The nanobody described here covers a surface of a YciI family protein from Streptomycetaceae where helices lie beside β-strands and connecting loops.

Target sequence: MVPYMVLMYADPAATEAMTAEERAEVFRGNDRLHEDLAGTGEMLNGAGLPLPRDATAIRLRRDGTTTADGPLTGATEQLTASYLVDCATPERALEIAGRV

Starting nanobody: QVQLQESGGGLVQPGGSLRLSCAASGSTSSIDVMGWYRQAPGKQRELVAAISRGGSTEYADSVKGRFTISRDNAKNTVYLQMNSLKPEDTAVYYCTAEELGIMSQYWGQGTQVTVSS

Structure prediction before any mutation:
């Protein structure tokens, strides 16, 4: 068994535009995934992050440290969550990542 | 983890008002959406209202104009003001909180609202 970190990225504007019905469908899928991974013992931890506009970026450079409000990158998709899973193979870790 | 505690339910006459409250505790920094669902006997649980951290709201058609959702982000508390109550509003009302980063939802234990003469 090897721990893998699964990093989830999403467009925050798209996430915020979801209706309650759309979110409920995702919640049901996530509940099933979590039940499955709890049953196999593969789920070690998971954490959701606040929306990216609440992030702080800290960059270390030779001429000092900079701090900026907002996400680290300007990409449309931003880090929203992480899972830590304990899997027998990289292929299993990829399978789990595809379900999140 | 997040724990939700509802209050404010009870018995009220048709046309009356109630205000529900729900306080979140625990790991609350990632809660993005709070809201209310209800379930009447023999029916499926349905959305009543939801409110985002930024104040955007969503209401079921059956309650628009009568119910108002609001939230106090500093207290991690959501409120539902229910006016012009009808017998068909009778249900157990459940508070919810959602973490949109991992798309998880938490539920309270529910509070009974009964609208009857």
């Amino acid at each position: 068994m090897v721990p893998y970190m699964v990093l989830m990225y999403a467009d925050p504007a798209a996430t915020e535009a979801m209706t309650a019905e759309e979110r409920a469908e995702v919640f049901r899928g996530n509940d099933r995934l979590h039940e499955d991974l709890a049953g196999t013992g593969e789920m070690l931890n998971g954490a959701g992050l606040p929306l990216p506009r609440d992030a702080t970026a800290i960059r270390l450079r030779r001429d000092g440290t900079t701090t900026a409000d907002g996400p680290l990158t300007g990409a449309t998709e931003q880090l929203t969550a992480s899972y830590l899973v304990d899997c027998a193979t990289p292929e299993r870790a990829l399978e789990i990542a595809g379900r999140v | 983890q997040v724990q939700l505690q509802e209050s404010g339910g009870g018995l009220v006459q048709p046309g009356g008002s109630l205000r529900l409250s729900c306080a979140a505790s625990g790991s609350t920094s990632s809660i993005d959406v709070m809201g209310w669902y209800r379930q009447a006997p023999g029916k499926q649980r349905e959305l009543v209202a939801a409110i985002s951290r930024g104040g955007s709201t969503e209401y079921a058609d059956s309650v628009k104009g009568r119910f108002t959702i609001s939230r106090d982000n500093a207290k991690n508390t959501v409120y539902l003001q229910m006016n012009s109550l009808k017998p068909e509003d009778t249900a157990v009302y459940y508070c919810t909180a959602e973490e949109l980063g991992i798309m998880s939802q938490y539920w309270g234990q529910g509070t009974q609202v009964t609208v009857s003469s």

Numbering is sequential along each chain, not by an antibody scheme. Initially, the binder's CDR3 spans the helix bearing target R23, F27 and N30 and the strands around G48 and A81, while CDR1 meets target G48 and CDR2 meets T19 and A20. All structures and effects are computed, and none is confirmed by experiment. Each step mutates the current lead, the best binder so far.

## Step 1: positions 102 and 104

Two CDR3 mutations are combined: I to T at position 102 and S to R at position 104. I102 rests on target A47, G48, A81 and Y83, with its backbone hydrogen-bonded to N30, whereas S104 only grazes F27 and H34. The predicted effect is negative, and the starting design stays. No reliable pose emerges, so lost hydrophobic packing is only a possible explanation.

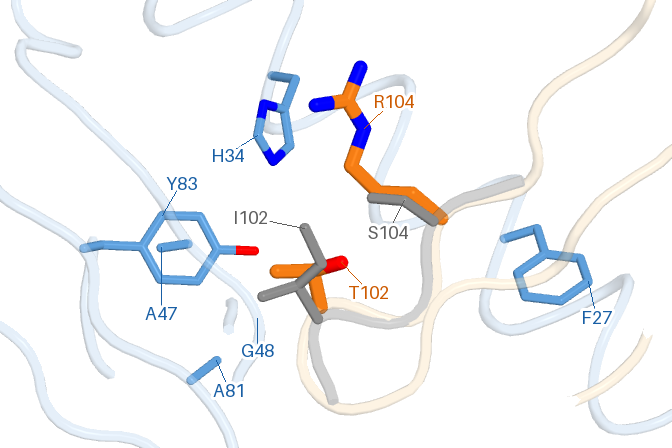
Mutations at 102 (I to T) and 104 (S to R) near target F27, H34, G48 and Y83, with old side chains gray, new ones orange and target residues blue. Each close-up shows one of several predicted models, with close polar atoms joined by dashes; some don't hold up in repeat predictions, and the text doesn't count them.

## Step 2: positions 30, 98 and 100

This step changes S to P at position 30, E to D at position 98 and L to G at position 100. S30 hydrogen-bonds to the target's G48 backbone, E98 contacts F27 and forms a salt bridge with R23, and L100 touches T15 and R23. The result is a predicted loss. The variant cannot be placed confidently, though removing a hydroxyl and shortening two side chains could each cost contacts.

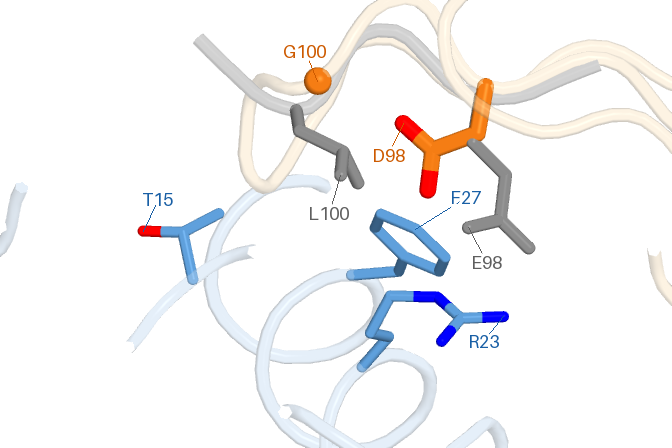
Mutations at 100 (L to G) and 98 (E to D), overlaid on the earlier pose beside target T15, R23 and F27.

## Step 3: positions 101 and 102

G to P at position 101 accompanies I to L at position 102. G101 skims target L49, T80 and A81, while I102 sits on the strands. The pair is predicted to destabilize the complex. Proline may restrict the loop unfavorably, but there is no dependable pose to show this.

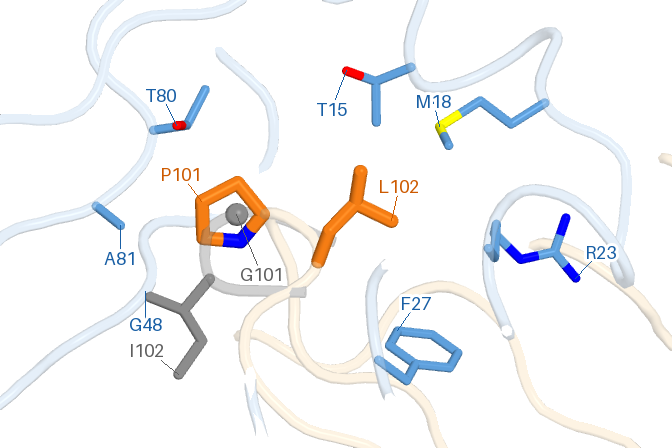
Mutations at 101 (G to P) and 102 (I to L), overlaid on the earlier pose near target F27, G48, T80 and A81.

## Step 4: position 30

S to T at position 30 alters the CDR1 serine bonded to the target's G48 backbone. The prediction is essentially unchanged, and the mutation is not kept. T30 lies against target L49 and P50 while binder I102 loses contact with Y83, changes that may offset each other.

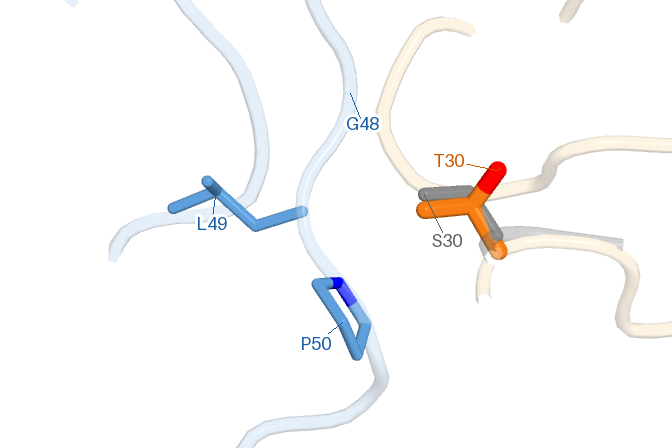
S to T at position 30, beside target G48, L49 and P50.

## Step 5: positions 100, 101 and 102

CDR3 receives L to F at position 100, G to S at position 101 and I to F at position 102. Beforehand, L100 touches target T15 and R23, G101 makes little contact, and I102 covers the strands. The modelled interface improves, and this variant becomes the current lead.

The pose shifts. F100 settles among target P12, T15, L51, P52 and T80, and S101 meets G48. F102 keeps the backbone bond to target N30 but faces T15, M18, R23, V26 and F27, while binder M103 leaves R23 and V26 and gains G46. In CDR1, S29 reaches target P50, S30 loses its bond to G48, and D32 approaches the like-charged E16. The rings probably fill two largely nonpolar patches, although no single mutation can be credited.

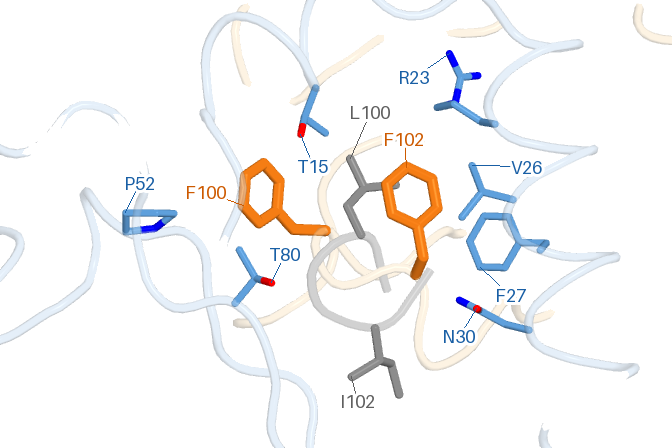
Mutations at 100 (L to F) and 102 (I to F), with target T15, R23, F27, P52 and T80.

## Step 6: positions 100 and 102

F to W at position 100 and F to I at position 102 replace the rings lying against target L51 and V26, respectively. A large predicted loss follows. In a shifted pose, W100 contacts target T15, E16, R23 and F27, I102 moves to G48, and M103 returns to V26 and F27. Tryptophan may be too large for the patch around L51, and isoleucine may cover the helix poorly.

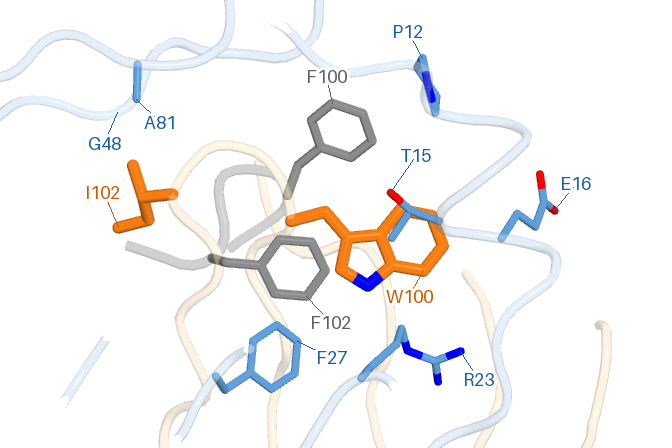
Mutations at 100 (F to W) and 102 (F to I), with target T15, E16, R23, F27 and G48.

## Step 7: positions 50, 53 and 101

The mutations are A to S at position 50, R to Y at position 53 and S to D at position 101. A50 scarcely reaches target R23, binder R53 touches L51 and pairs with D54, and S101 contacts G48. The modelled interface deteriorates. S50 remains peripheral, Y53 contacts target L51 and R53, and D101 adds T80. Losing the salt bridge or partly burying a carboxylate could be responsible.

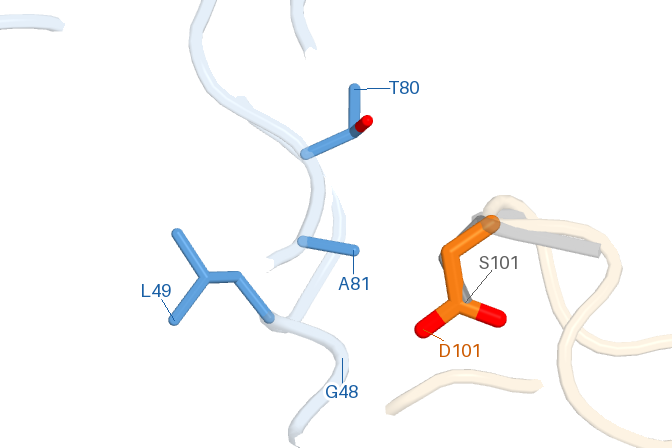
S to D at position 101, near target G48, L49, T80 and A81.

## Step 8: position 32

D to N at position 32 changes a CDR1 residue that touches target L51 and lies close to E16. The predicted effect is positive, and N32 joins the current lead. It still contacts L51. Since asparagine is similar in shape but neutral, relief of repulsion from E16 is the likely reason.

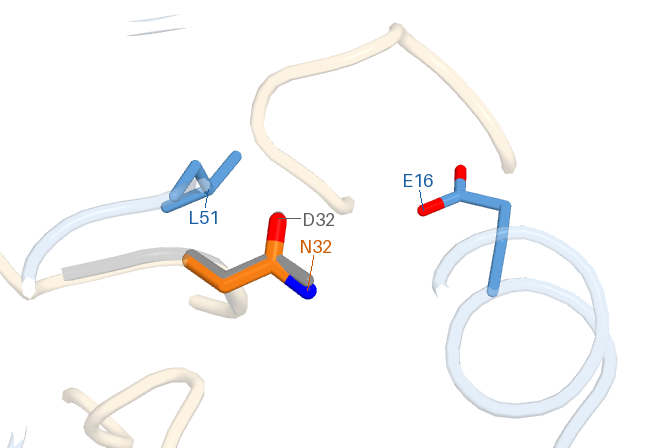
D to N at position 32, with target E16 and L51.

## Step 9: positions 29, 98 and 102

This step combines S to T at position 29, E to T at position 98 and F to Y at position 102. S29 only brushes target P50, L51 and D54, E98 pairs with R23, and F102 occupies the patch around V26. The predicted effect is strongly negative, with no trustworthy pose. Threonine cannot preserve the salt bridge, and a tyrosine hydroxyl may suit the nonpolar patch poorly, but their contributions cannot be separated.

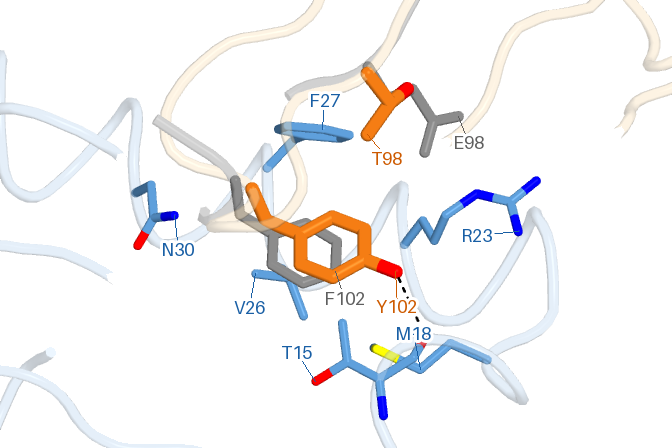
Mutations at 98 (E to T) and 102 (F to Y), with target M18, R23, V26 and F27.

## Step 10: positions 32, 33 and 102

N to V at position 32 comes with V to Y at position 33 and F to Q at position 102. The old residues contact target L51, R23 and the patch around V26, respectively. Together the mutations are predicted to destabilize the complex. V32 keeps target L51 and Y33 bonds to the E16 backbone, but Q102 loses T15, M18 and R23. Binder R53 and S56 also lose their bonds to target D54 and E16. Reduced packing and these broken bonds plausibly outweigh the additions.

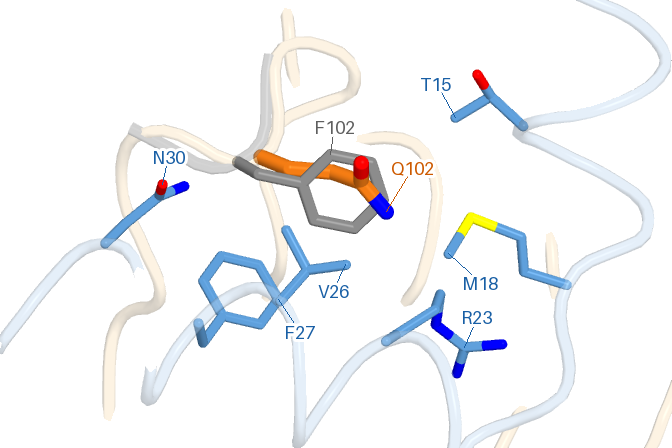
F to Q at position 102, among target T15, M18, R23, V26, F27 and N30.

## Step 11: position 99

E to G at position 99 removes a CDR3 side chain that hardly contacts target F27. The modelled interface deteriorates sharply. G99 is equally peripheral, but binder E98 loses its packing against target R23, and M103 against G48. Direct contacts at 99 do not explain the loss; glycine may make the loop too flexible to position its neighbors.

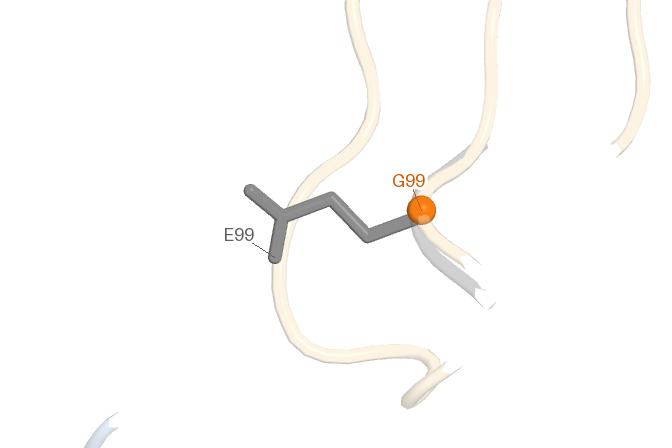
E to G at position 99, with no target residue near enough to draw.

## Step 12: position 100

F to I at position 100 replaces the ring touching target P12, T15, L51, P52 and T80. This brings a predicted loss. I100 retains only L51, suggesting that hydrophobicity is insufficient without the ring's reach and breadth.

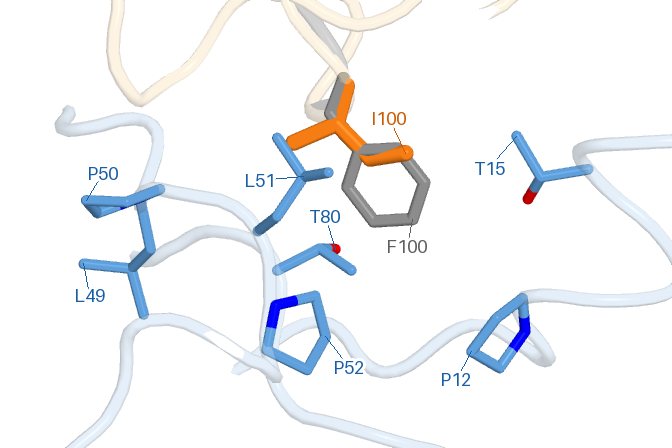
F to I at position 100, among target P12, T15, L51, P52 and T80.

## Step 13: positions 53, 58 and 100

Here the mutations are R to K at position 53, E to R at position 58 and F to Y at position 100. Binder R53 engages target L51 and D54, E58 contacts T19 and A20, and F100 lies between P12 and T80. The predicted effect is negative. K53 preserves the salt bridge, R58 bonds instead to the backbone of target A17 and M18, and Y100 loses P12. Charge reversal near target R23 or the added hydroxyl may be the cause.

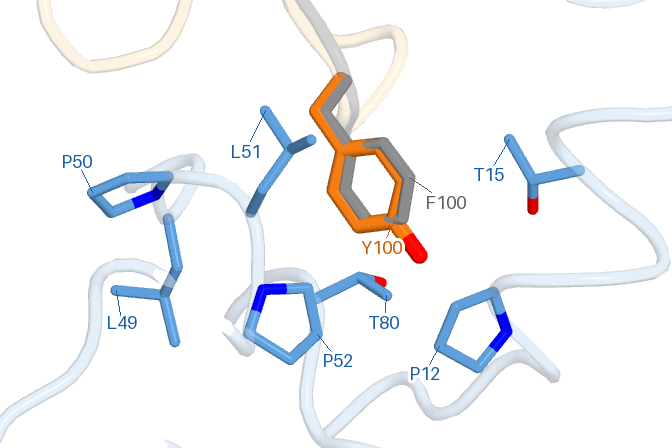
F to Y at position 100, with target P12, T15, L51, P52 and T80.

## Step 14: positions 32 and 53

N to L at position 32 and R to G at position 53 alter two residues touching target L51, the latter also paired with D54. The modelled interface deteriorates. L32 adds target T15 and E16, and CDR1 gains hydrogen bonds to the L49 and L51 backbone. However, the salt bridge disappears, binder S56 loses its bond to E16, and F102 loses T15 and M18, which together probably cost more.

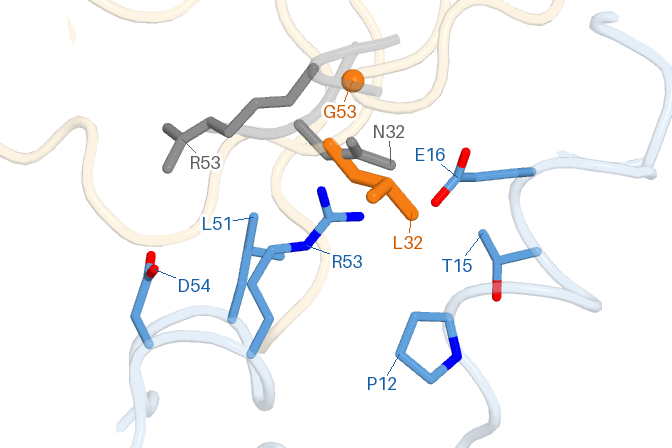
Mutations at 32 (N to L) and 53 (R to G), near target T15, E16, L51 and D54.

## Step 15: positions 52 and 53

CDR2 receives S to Y at position 52 and R to K at position 53. S52 hydrogen-bonds to target E16, while binder R53 pairs with D54 but lies near the target's own R53. The outcome is a predicted loss. K53 keeps the salt bridge, and Y52 leans on target E16 while bonding to R23 and the M18 backbone. The contacts give no clear explanation, though the lost bond to E16 may matter.

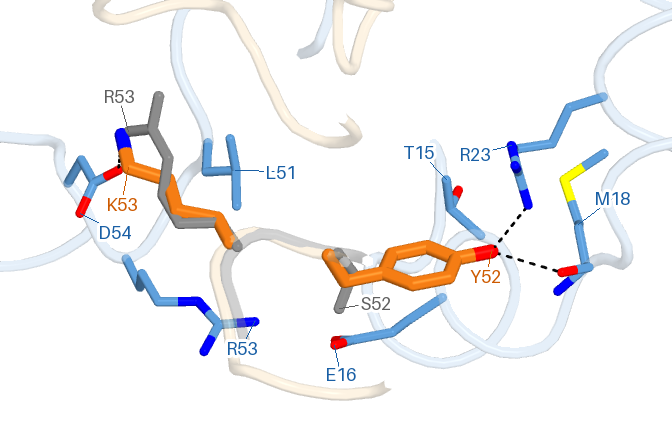
Mutations at 52 (S to Y) and 53 (R to K), with target E16, M18, R23 and D54.

## Step 16: positions 30 and 103

S to T at position 30 is paired with M to F at position 103. S30 now only skims target L49, P50 and L51, and M103 covers G46, A47, G48 and Y83. The pair is predicted to stabilize the complex and enters the current lead. T30 contacts target L49 and P50, and F103 adds H34 to the strand contacts. Binder N32 also gains a hydrogen bond to E16, and S101 reaches T80. The broader ring may help, but T30 was neutral only in an earlier pose, so either mutation could contribute.

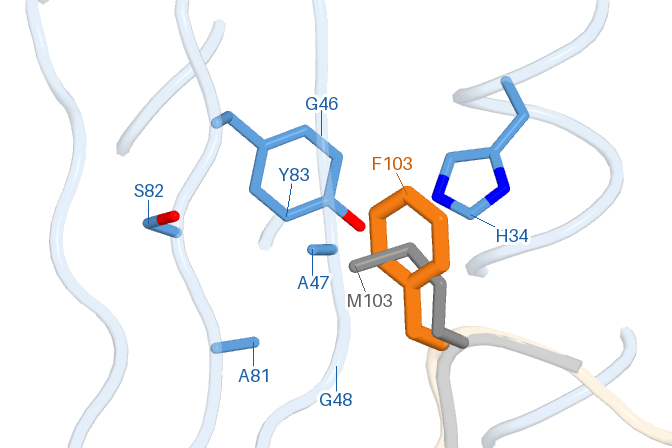
M to F at position 103, with target H34, G46, A47, G48 and Y83.

## Step 17: position 56

S to H at position 56 enlarges a CDR2 residue now in marginal contact with target E16. The predicted effect is neutral, and serine stays. H56 remains just as marginal, which suggests that its ring finds no useful partner.

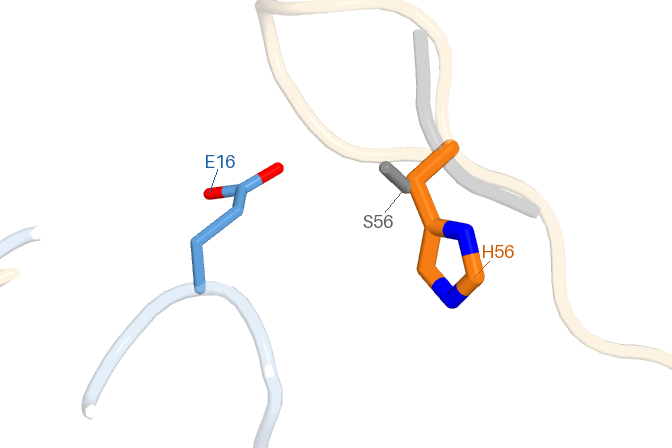
S to H at position 56, beside target E16.

## Step 18: position 58

E to I at position 58 replaces a glutamate that touches target T19, hydrogen-bonds to the A20 backbone and forms a salt bridge with R23. The predicted effect is negative. I58 scarcely reaches the target, and binder L47 and E98 lose their packing against A20 and R23, respectively. Glutamate's polar bonds probably anchor this edge of the interface.

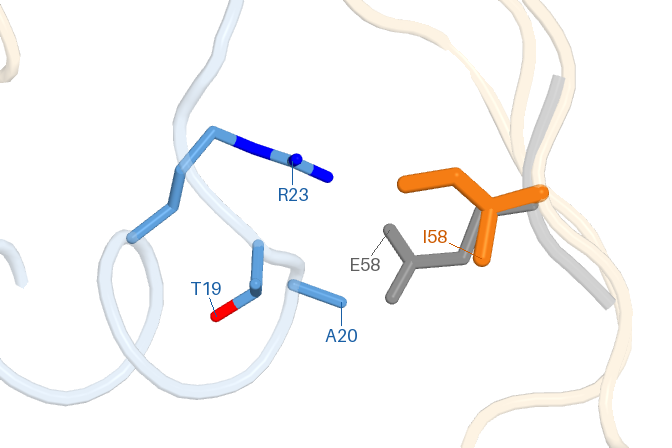
E to I at position 58, near target T19, A20 and R23.

## The resulting design and the target's preferences

The best design comes from step 16: QVQLQESGGGLVQPGGSLRLSCAASGSTSTINVMGWYRQAPGKQRELVAAISRGGSTEYADSVKGRFTISRDNAKNTVYLQMNSLKPEDTAVYYCTAEEFSFFSQYWGQGTQVTVSS

It differs from the start at T30, N32, F100, S101, F102 and F103. The overall predicted gain is large, and the modelled interface carries moderate confidence.

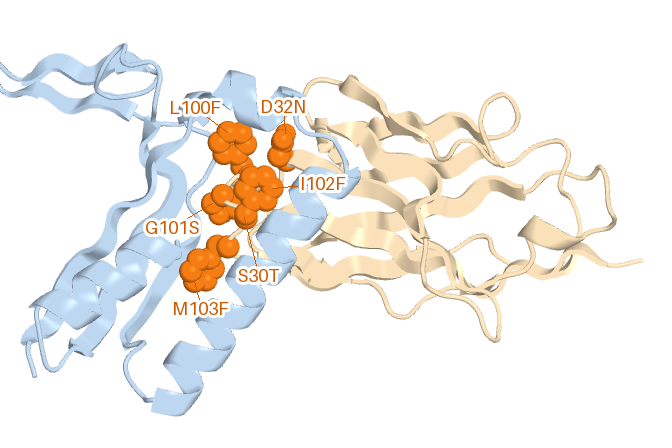
The whole final complex, with the target pale blue, the binder pale orange and the side chains that differ from the start as orange spheres.

The predictions favor a CDR3 with three phenylalanines: F100 against target P12, T15, L51, P52 and T80; F102 against M18, R23, V26 and F27, with its backbone bonded to N30; and F103 across H34 and the strands. Around this core, they favor acidic binder residues at 58 and 98 for target R23, a basic residue at 53 for D54, and small, neutral hydrogen-bonding residues at 32 and 52 for E16. Binder positions 30 and 56 appear tolerant of threonine and histidine, respectively.

Single mutations argue against an acid at binder position 32, glycine at 99, and isoleucine at 58 or 100. Less directly, because the evidence comes from combined mutations, the predictions also disfavor tryptophan or tyrosine at 100, smaller or more polar residues at 102, and removal of the salt bridges made by binder R53 and E98.